# Fitting a minibinder to a DUF2487 family protein

How can two helices cover a surface where hydrophobic side chains sit among charges, amides and exposed backbone? That is the problem posed by this site on a DUF2487 family protein from Bacillaceae. All structures and outcomes here are computed predictions, untested by experiment.

Target: MKWQAKEVDLYLQAREYVDTAIVPLIPISWGNELKSTVQMGEFITLISDELERQFKGRVFQFPPYTYLKSEKVEDRLTRINMLDDHLKEHGFDFIVYLTSDIDWKQIETEMKDTLLWIPSIPLEHMEPKYKQETLSNQIKQMLPIMTNKWQKPKNEEN

Starting binder: SLAERKRIASEYVAEIAEAAAEFEEVLREIEEFGSGEEAEEDAKYIRGFLDHLKRLMDHLRAFIAQ

A model of the two together, with the target as the first chain:
């Protein structure tokens, strides 16, 4: 499911089944790393789109969470954990943050939910048929991670 | 309108069914070529997800039929 006005009534009808948020993390940085920063964001966008397509029905693809690579770690954690709390309050029991930025991986243990770190692949230099194959292989590696997260804890019945 | 909401829900059920069919293929590959405890756990998790999608589709079909 996507962040589109035409899907809102559908979401509200199926809300109890749409319990997983996908939040793409898109970096902003200027200077010598500008091109690699833009490429990273483009890769994460493609992965996010494909995840929503493959897990259609259970996942909600959120708007990109944009951030400055230069921001303070404390400010970053405060803001992302505030978003996490808000999504949890609204029925998103599973939250997956998508990134290729190692800076997020270094603070992963202080995040309240799942960070899915994926090494960036410079897809613009690939022939179109290899792009699709590369994306498919990345998604295959993510399938067990996603499906395992959805396992219900051993508990009393509700 | 209610009719438009039902139409959108019907299109979404079709999209879910297409995605589920791809997971059914993955499940068949695991059951045919997989072996050991890891393959059984992967198959179990995929069946759990497919069951979730089935419940969602049944819920939407009930709404469409109203």
């Amino acid at each position: 499911m996507k962040w589109q006005a035409k899907e809102v009534d559908l979401y509200l009808q199926a809300r109890e089944y749409v319990d997983t948020a996908i939040v793409p993390l898109i970096p902003i940085s200027w200077g010598n790393e500008l091109k690699s920063t833009v490429q990273m964001g483009e890769f994460i966008t493609l992965i996010s789109d494909e995840l929503e397509r493959q897990f259609k029905g259970r996942v909600f693809q959120f708007p990109p969470y944009t951030y400055l690579k230069s921001e303070k770690v404390e400010d970053r954690l405060t803001r992302i954990n505030m978003l996490d709390d808000h999504l949890k309050e609204h029925g998103f029991d599973f939250i997956v943050y998508l990134t290729s930025d190692i800076d997020w991986k270094q603070i992963e243990t202080e995040m309240k939910d799942t960070l899915l770190w994926i090494p960036s692949i410079p897809l613009e230099h690939m022939e179109p048929k290899y792009k699709q194959e590369t994306l498919s292989n990345q998604i295959k590696q993510m399938l067990p991670i996603m499906t395992n997260k959805w396992q219900k804890p051993k508990n009393e019945e509700n | 309108s209610l009719a438009e909401r039902k139409r959108i829900a019907s299109e979404y059920v079709a999209e879910i069914a297409e995605a589920a069919a791809e997971f059914e293929e993955v499940l068949r590959e695991i059951e045919e070529f997989g072996s050991g405890e890891e393959a059984e756990e992967d198959a179990k998790y995929i069946r759990g997800f497919l069951d979730h999608l089935k419940r969602l589709m049944d819920h939407l079909r009930a709404f469409i039929a109203q």

## 1. L56P

Q: Does predicted binding get worse or better with L56P?

A: Far better, most likely. In binder helix 2, leucine touches target Y17 and G57, while proline keeps only Y17. Elsewhere, binder A19 gains a backbone hydrogen bond to target Q54, and binder Y12 loses its bonds to the target backbone. Proline often distorts helices, so it may reseat the binder. L56P is carried forward.

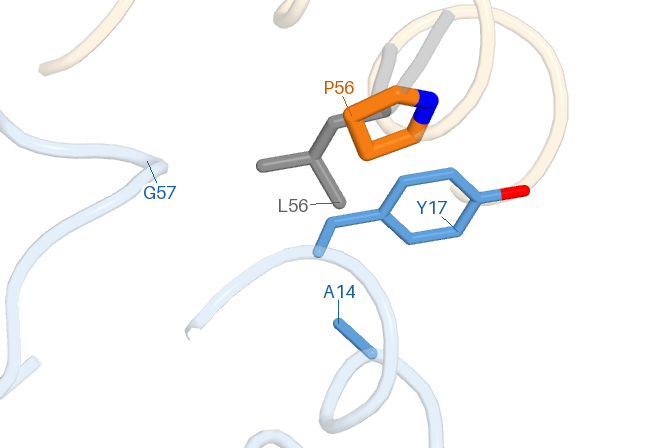
L56P, with the old side chain gray, the new one orange, and target A14, Y17 and G57 blue. These views use one predicted model apiece and draw its polar contacts as dashes; the discussion ignores those that don't recur across predictions.

## 2. P56F

Q: Quick check on P56F: gain, loss, or wash?

A: A predicted loss. Phenylalanine reaches beyond target Y17 to A14, V18 and G57, but binder A19 and F23 lose contact with target Q54. Bulk here may compromise the fit of helix 1. Proline stays.

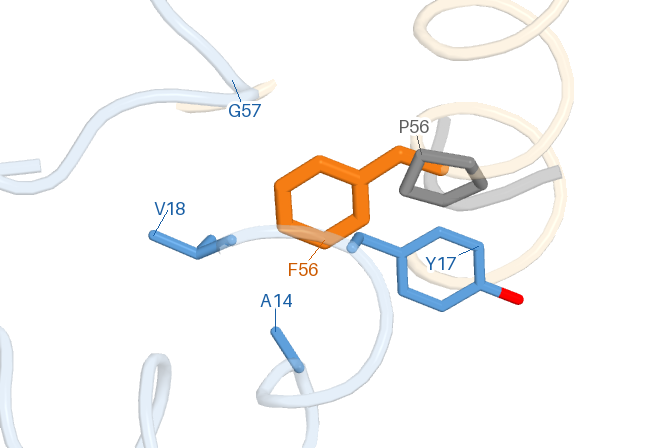
P56F beside target A14, Y17, V18 and G57.

## 3. I16Y

Q: Is the I16Y variant predicted to be the better binder?

A: No, predicted worse. This helix 1 isoleucine rests against target loop residues K56 and G57. Tyrosine keeps only K56, suggesting that its ring fits the loop poorly. Isoleucine stays.

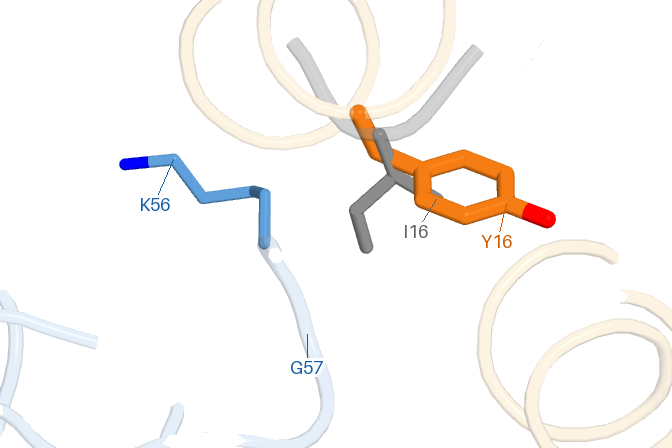
I16Y beside target K56 and G57.

## 4. Y12F

Q: In your view, should Y12F make the binder stick better?

A: No, predicted binding is far worse. The helix 1 ring still touches target M1, L10 and K56 and adds G57, but binder A19 loses its hydrogen bond to target Q54. The hydroxyl has no modelled bond to the target in the best design so far, so its role may be indirect. Tyrosine stays.

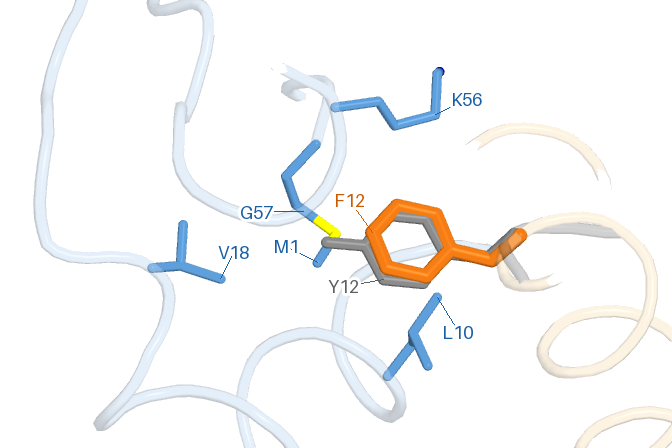
Y12F among target M1, L10, V18, K56 and G57.

## 5. Y45S

Q: Relative to the best design so far, would Y45S be expected to raise or lower binding?

A: Raise it, most likely. In helix 2, serine keeps tyrosine's contacts with target T147, N148 and Q151, but hydrogen-bonds to T147 instead of N148. Binder D42 now meets target P144, and binder Y12 bonds to the backbone of target G57. The smaller side chain may allow a closer approach. Y45S is carried forward.

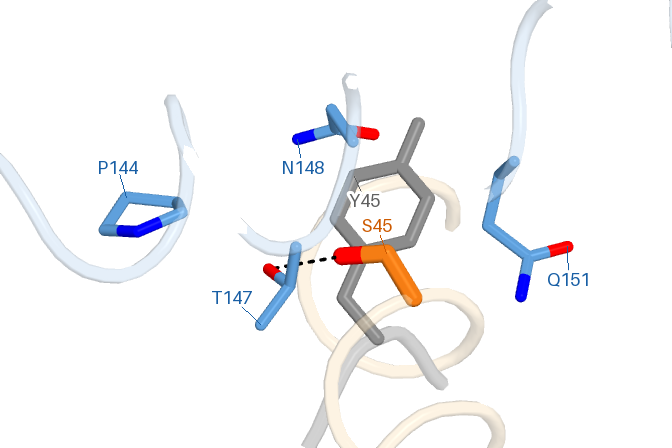
Y45S beside target P144, T147, N148 and Q151.

## 6. I8M

Q: Can you tell me whether modelled binding gets worse or better with I8M?

A: Most likely neither. Both hydrophobic side chains lie against target K6 from helix 1, so methionine appears to add nothing. Isoleucine stays.

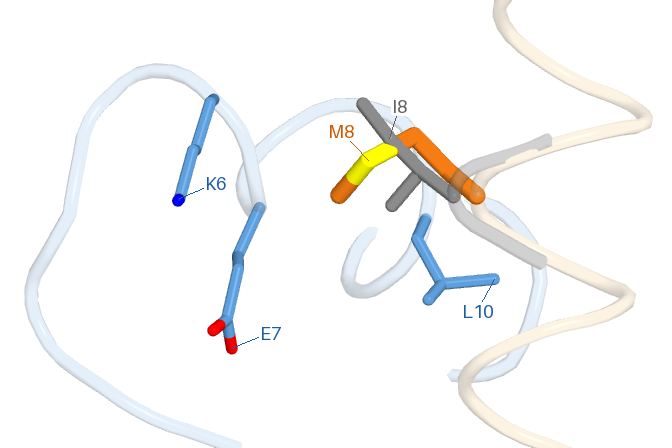
I8M near target K6, E7 and L10.

## 7. L53H

Q: Is L53H a gain, a loss, or a wash?

A: A large predicted loss. Leucine in helix 2 covers target G57, whereas histidine only grazes target K56. Glycine leaves its backbone accessible, and a rigid, polar ring may fit against it poorly. Leucine stays.

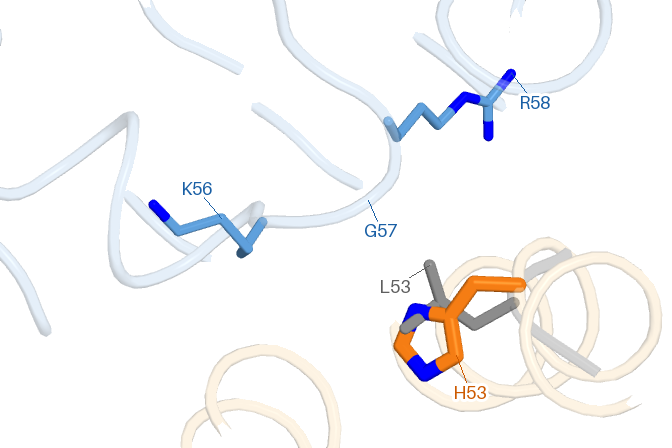
L53H beside target K56, G57 and R58.

## 8. I16M

Q: Is I16M predicted to give the better binder here?

A: No, predicted comparable. Methionine preserves isoleucine's contacts with target K56 and G57, plausibly because a flexible, nonaromatic chain can follow the loop. Isoleucine is retained.

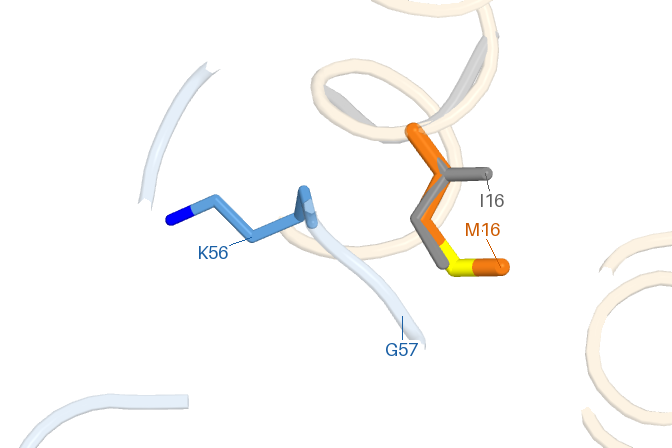
I16M beside target K56 and G57.

## 9. F23H

Q: Would you expect F23H to help the binder stick?

A: No, predicted binding stays roughly where it was. In helix 1, histidine keeps phenylalanine's contacts with target F55 and L143, and trades packing against Q54 for a hydrogen bond to its backbone. That bond may only offset the cost of burying a polar ring. F23H is set aside.

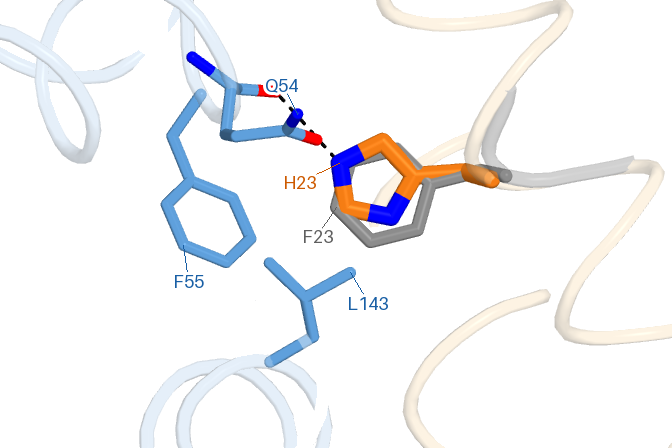
F23H beside target Q54, F55 and L143.

## 10. F23W

Q: Should F23W raise or lower predicted binding?

A: Neither; it likely leaves it unchanged. Tryptophan retains the contacts with target Q54, F55 and L143 and bonds to the Q54 backbone. However, binder Y12 and D42 lose hydrogen bonds to target G57 and N148, respectively, perhaps cancelling any benefit. F23W is not kept.

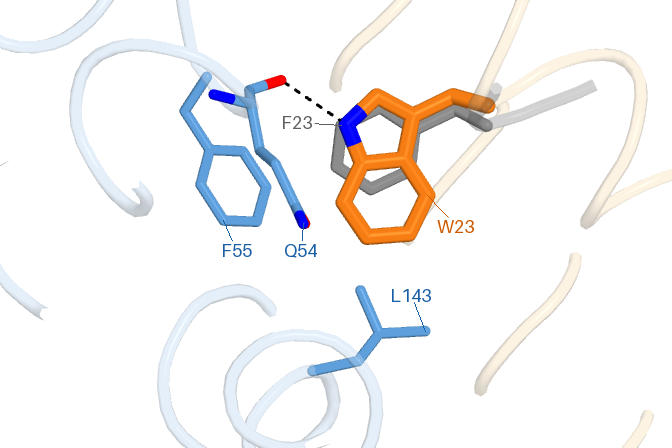
F23W beside target Q54, F55 and L143.

## 11. H59N

Q: Does computed binding get worse or better with H59N?

A: Most likely neither. Histidine in helix 2 only brushes target Q13, and asparagine scarcely reaches target Y17, suggesting a peripheral position. Histidine stays.

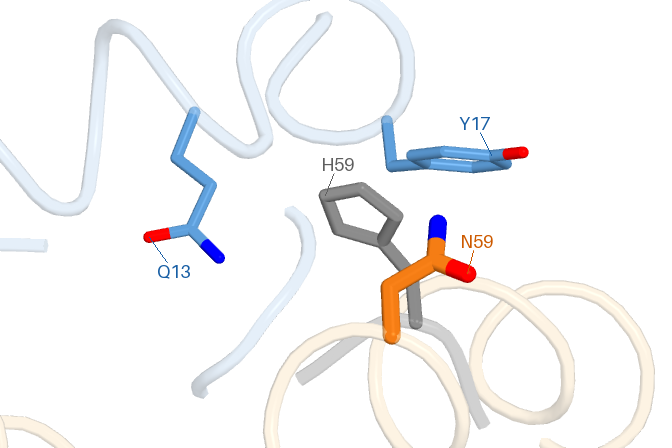
H59N near target Q13 and Y17.

## 12. R5M

Q: Quick sanity check on R5M: gain, loss, or wash?

A: A predicted wash. Early in helix 1, arginine skims target D9 and Q13, while methionine rests against D9. No salt bridge is lost, which may be why the charge seems dispensable. Arginine stays.

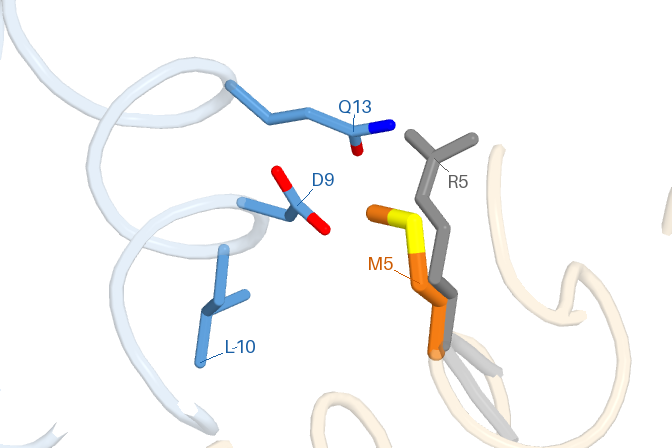
R5M near target D9, L10 and Q13.

## 13. E41T

Q: Is the E41T variant predicted to bind better?

A: No, predicted comparable. Both side chains make only glancing contact from helix 2 with target N148, so there is probably little to gain or lose. Glutamate stays.

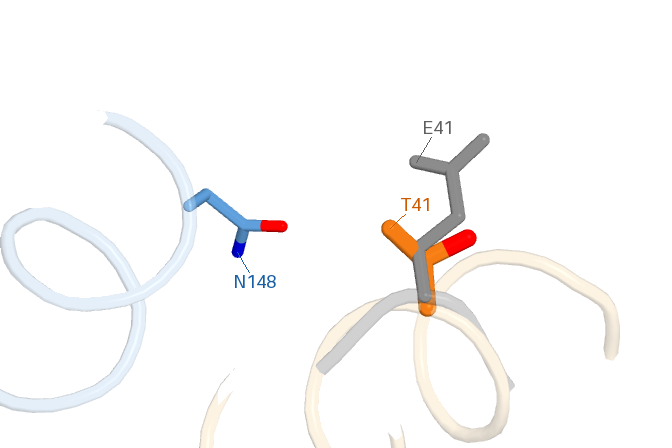
E41T near target N148.

## 14. F23T

Q: I would appreciate your view: should F23T make the binder stick better?

A: Yes, it improves predicted binding. Threonine gives up target F55, keeps L143 and hydrogen-bonds to Q54. Binder V26 and I46 also close onto target L143. Since histidine and tryptophan bond to the Q54 backbone without a gain, threonine's smaller size or different bond geometry may matter. F23T is carried forward.

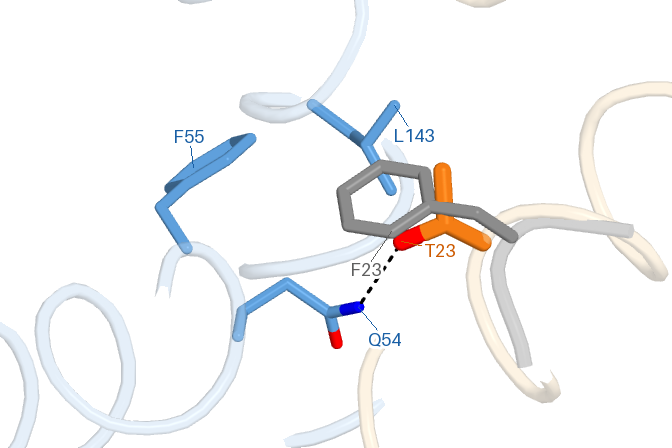
F23T beside target Q54, F55 and L143.

## 15. L53E

Q: Against the best design so far, is L53E expected to raise or lower binding?

A: Most likely neither. Glutamate lies against target G57 as leucine does, although binder H52 loses its bond to the backbone of target Y17. Taken with L53H, this suggests that covering G57 matters more than hydrophobicity. Leucine is retained.

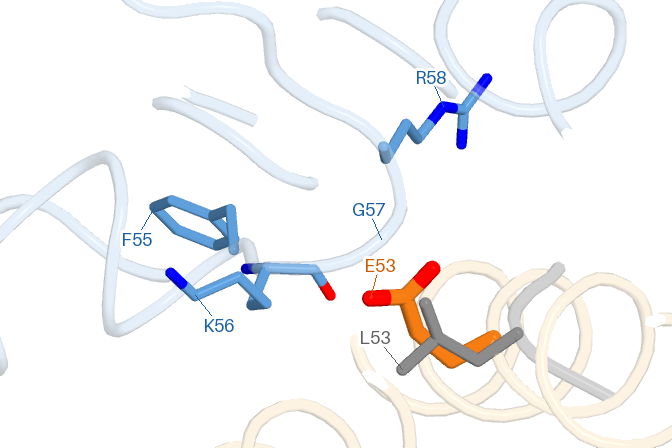
L53E beside target F55, K56, G57 and R58.

## 16. I16W

Q: Can you tell me whether predicted binding gets worse or better with I16W?

A: Worse, most likely. Tryptophan keeps the contacts with target K56 and G57 and bonds to the K56 backbone, but binder I8 and L60 lose target L10 and Q13, respectively. As with tyrosine, a large ring here may disturb the fit. Isoleucine stays.

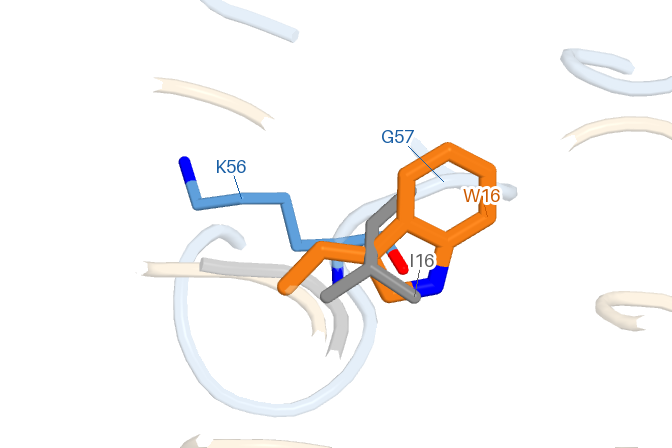
I16W beside target K56 and G57.

## What the predictions favor

The best design overall is L56P+Y45S+F23T, which ranks far above the start and has a confidently predicted interface.

Final binder: SLAERKRIASEYVAEIAEAAAETEEVLREIEEFGSGEEAEEDAKSIRGFLDHLKRPMDHLRAFIAQ

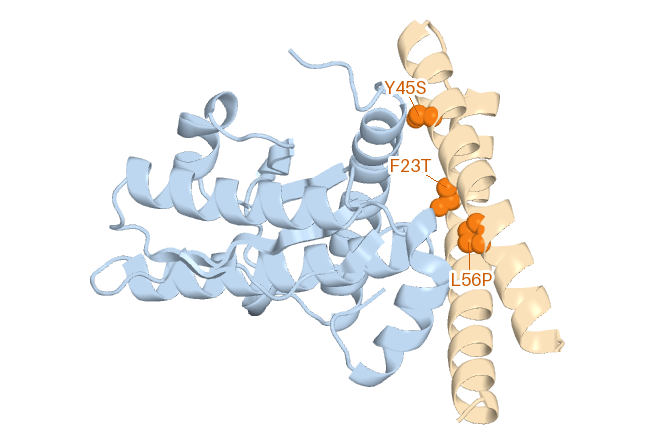
The whole final complex, with the target pale blue, the binder pale orange and the side chains of L56P+Y45S+F23T as orange spheres.

The predictions favor covering the target's K56–G57 loop with tyrosine at binder position 12, isoleucine or methionine at 16, and a side chain at 53 that reaches G57, as leucine and glutamate do. They also favor small hydroxyl-bearing residues facing the target's helices: threonine at 23 for target Q54, and serine at 45 for target T147. Proline is preferred at 56, against target Y17, though that is no general rule for helices.

Binder F49 lies against target F55, R58, T147 and W150, while binder E15 and E22 form salt bridges with target K56 and R53, but no variant tests these positions. The substitutions tried at binder positions 5, 8, 41 and 59 make little difference.

The predictions disfavor large rings at binder positions 16 and 56, histidine at 53, and removing the hydroxyl at 12. An added local contact is worth pursuing only if the rest of the modelled interface stays well seated.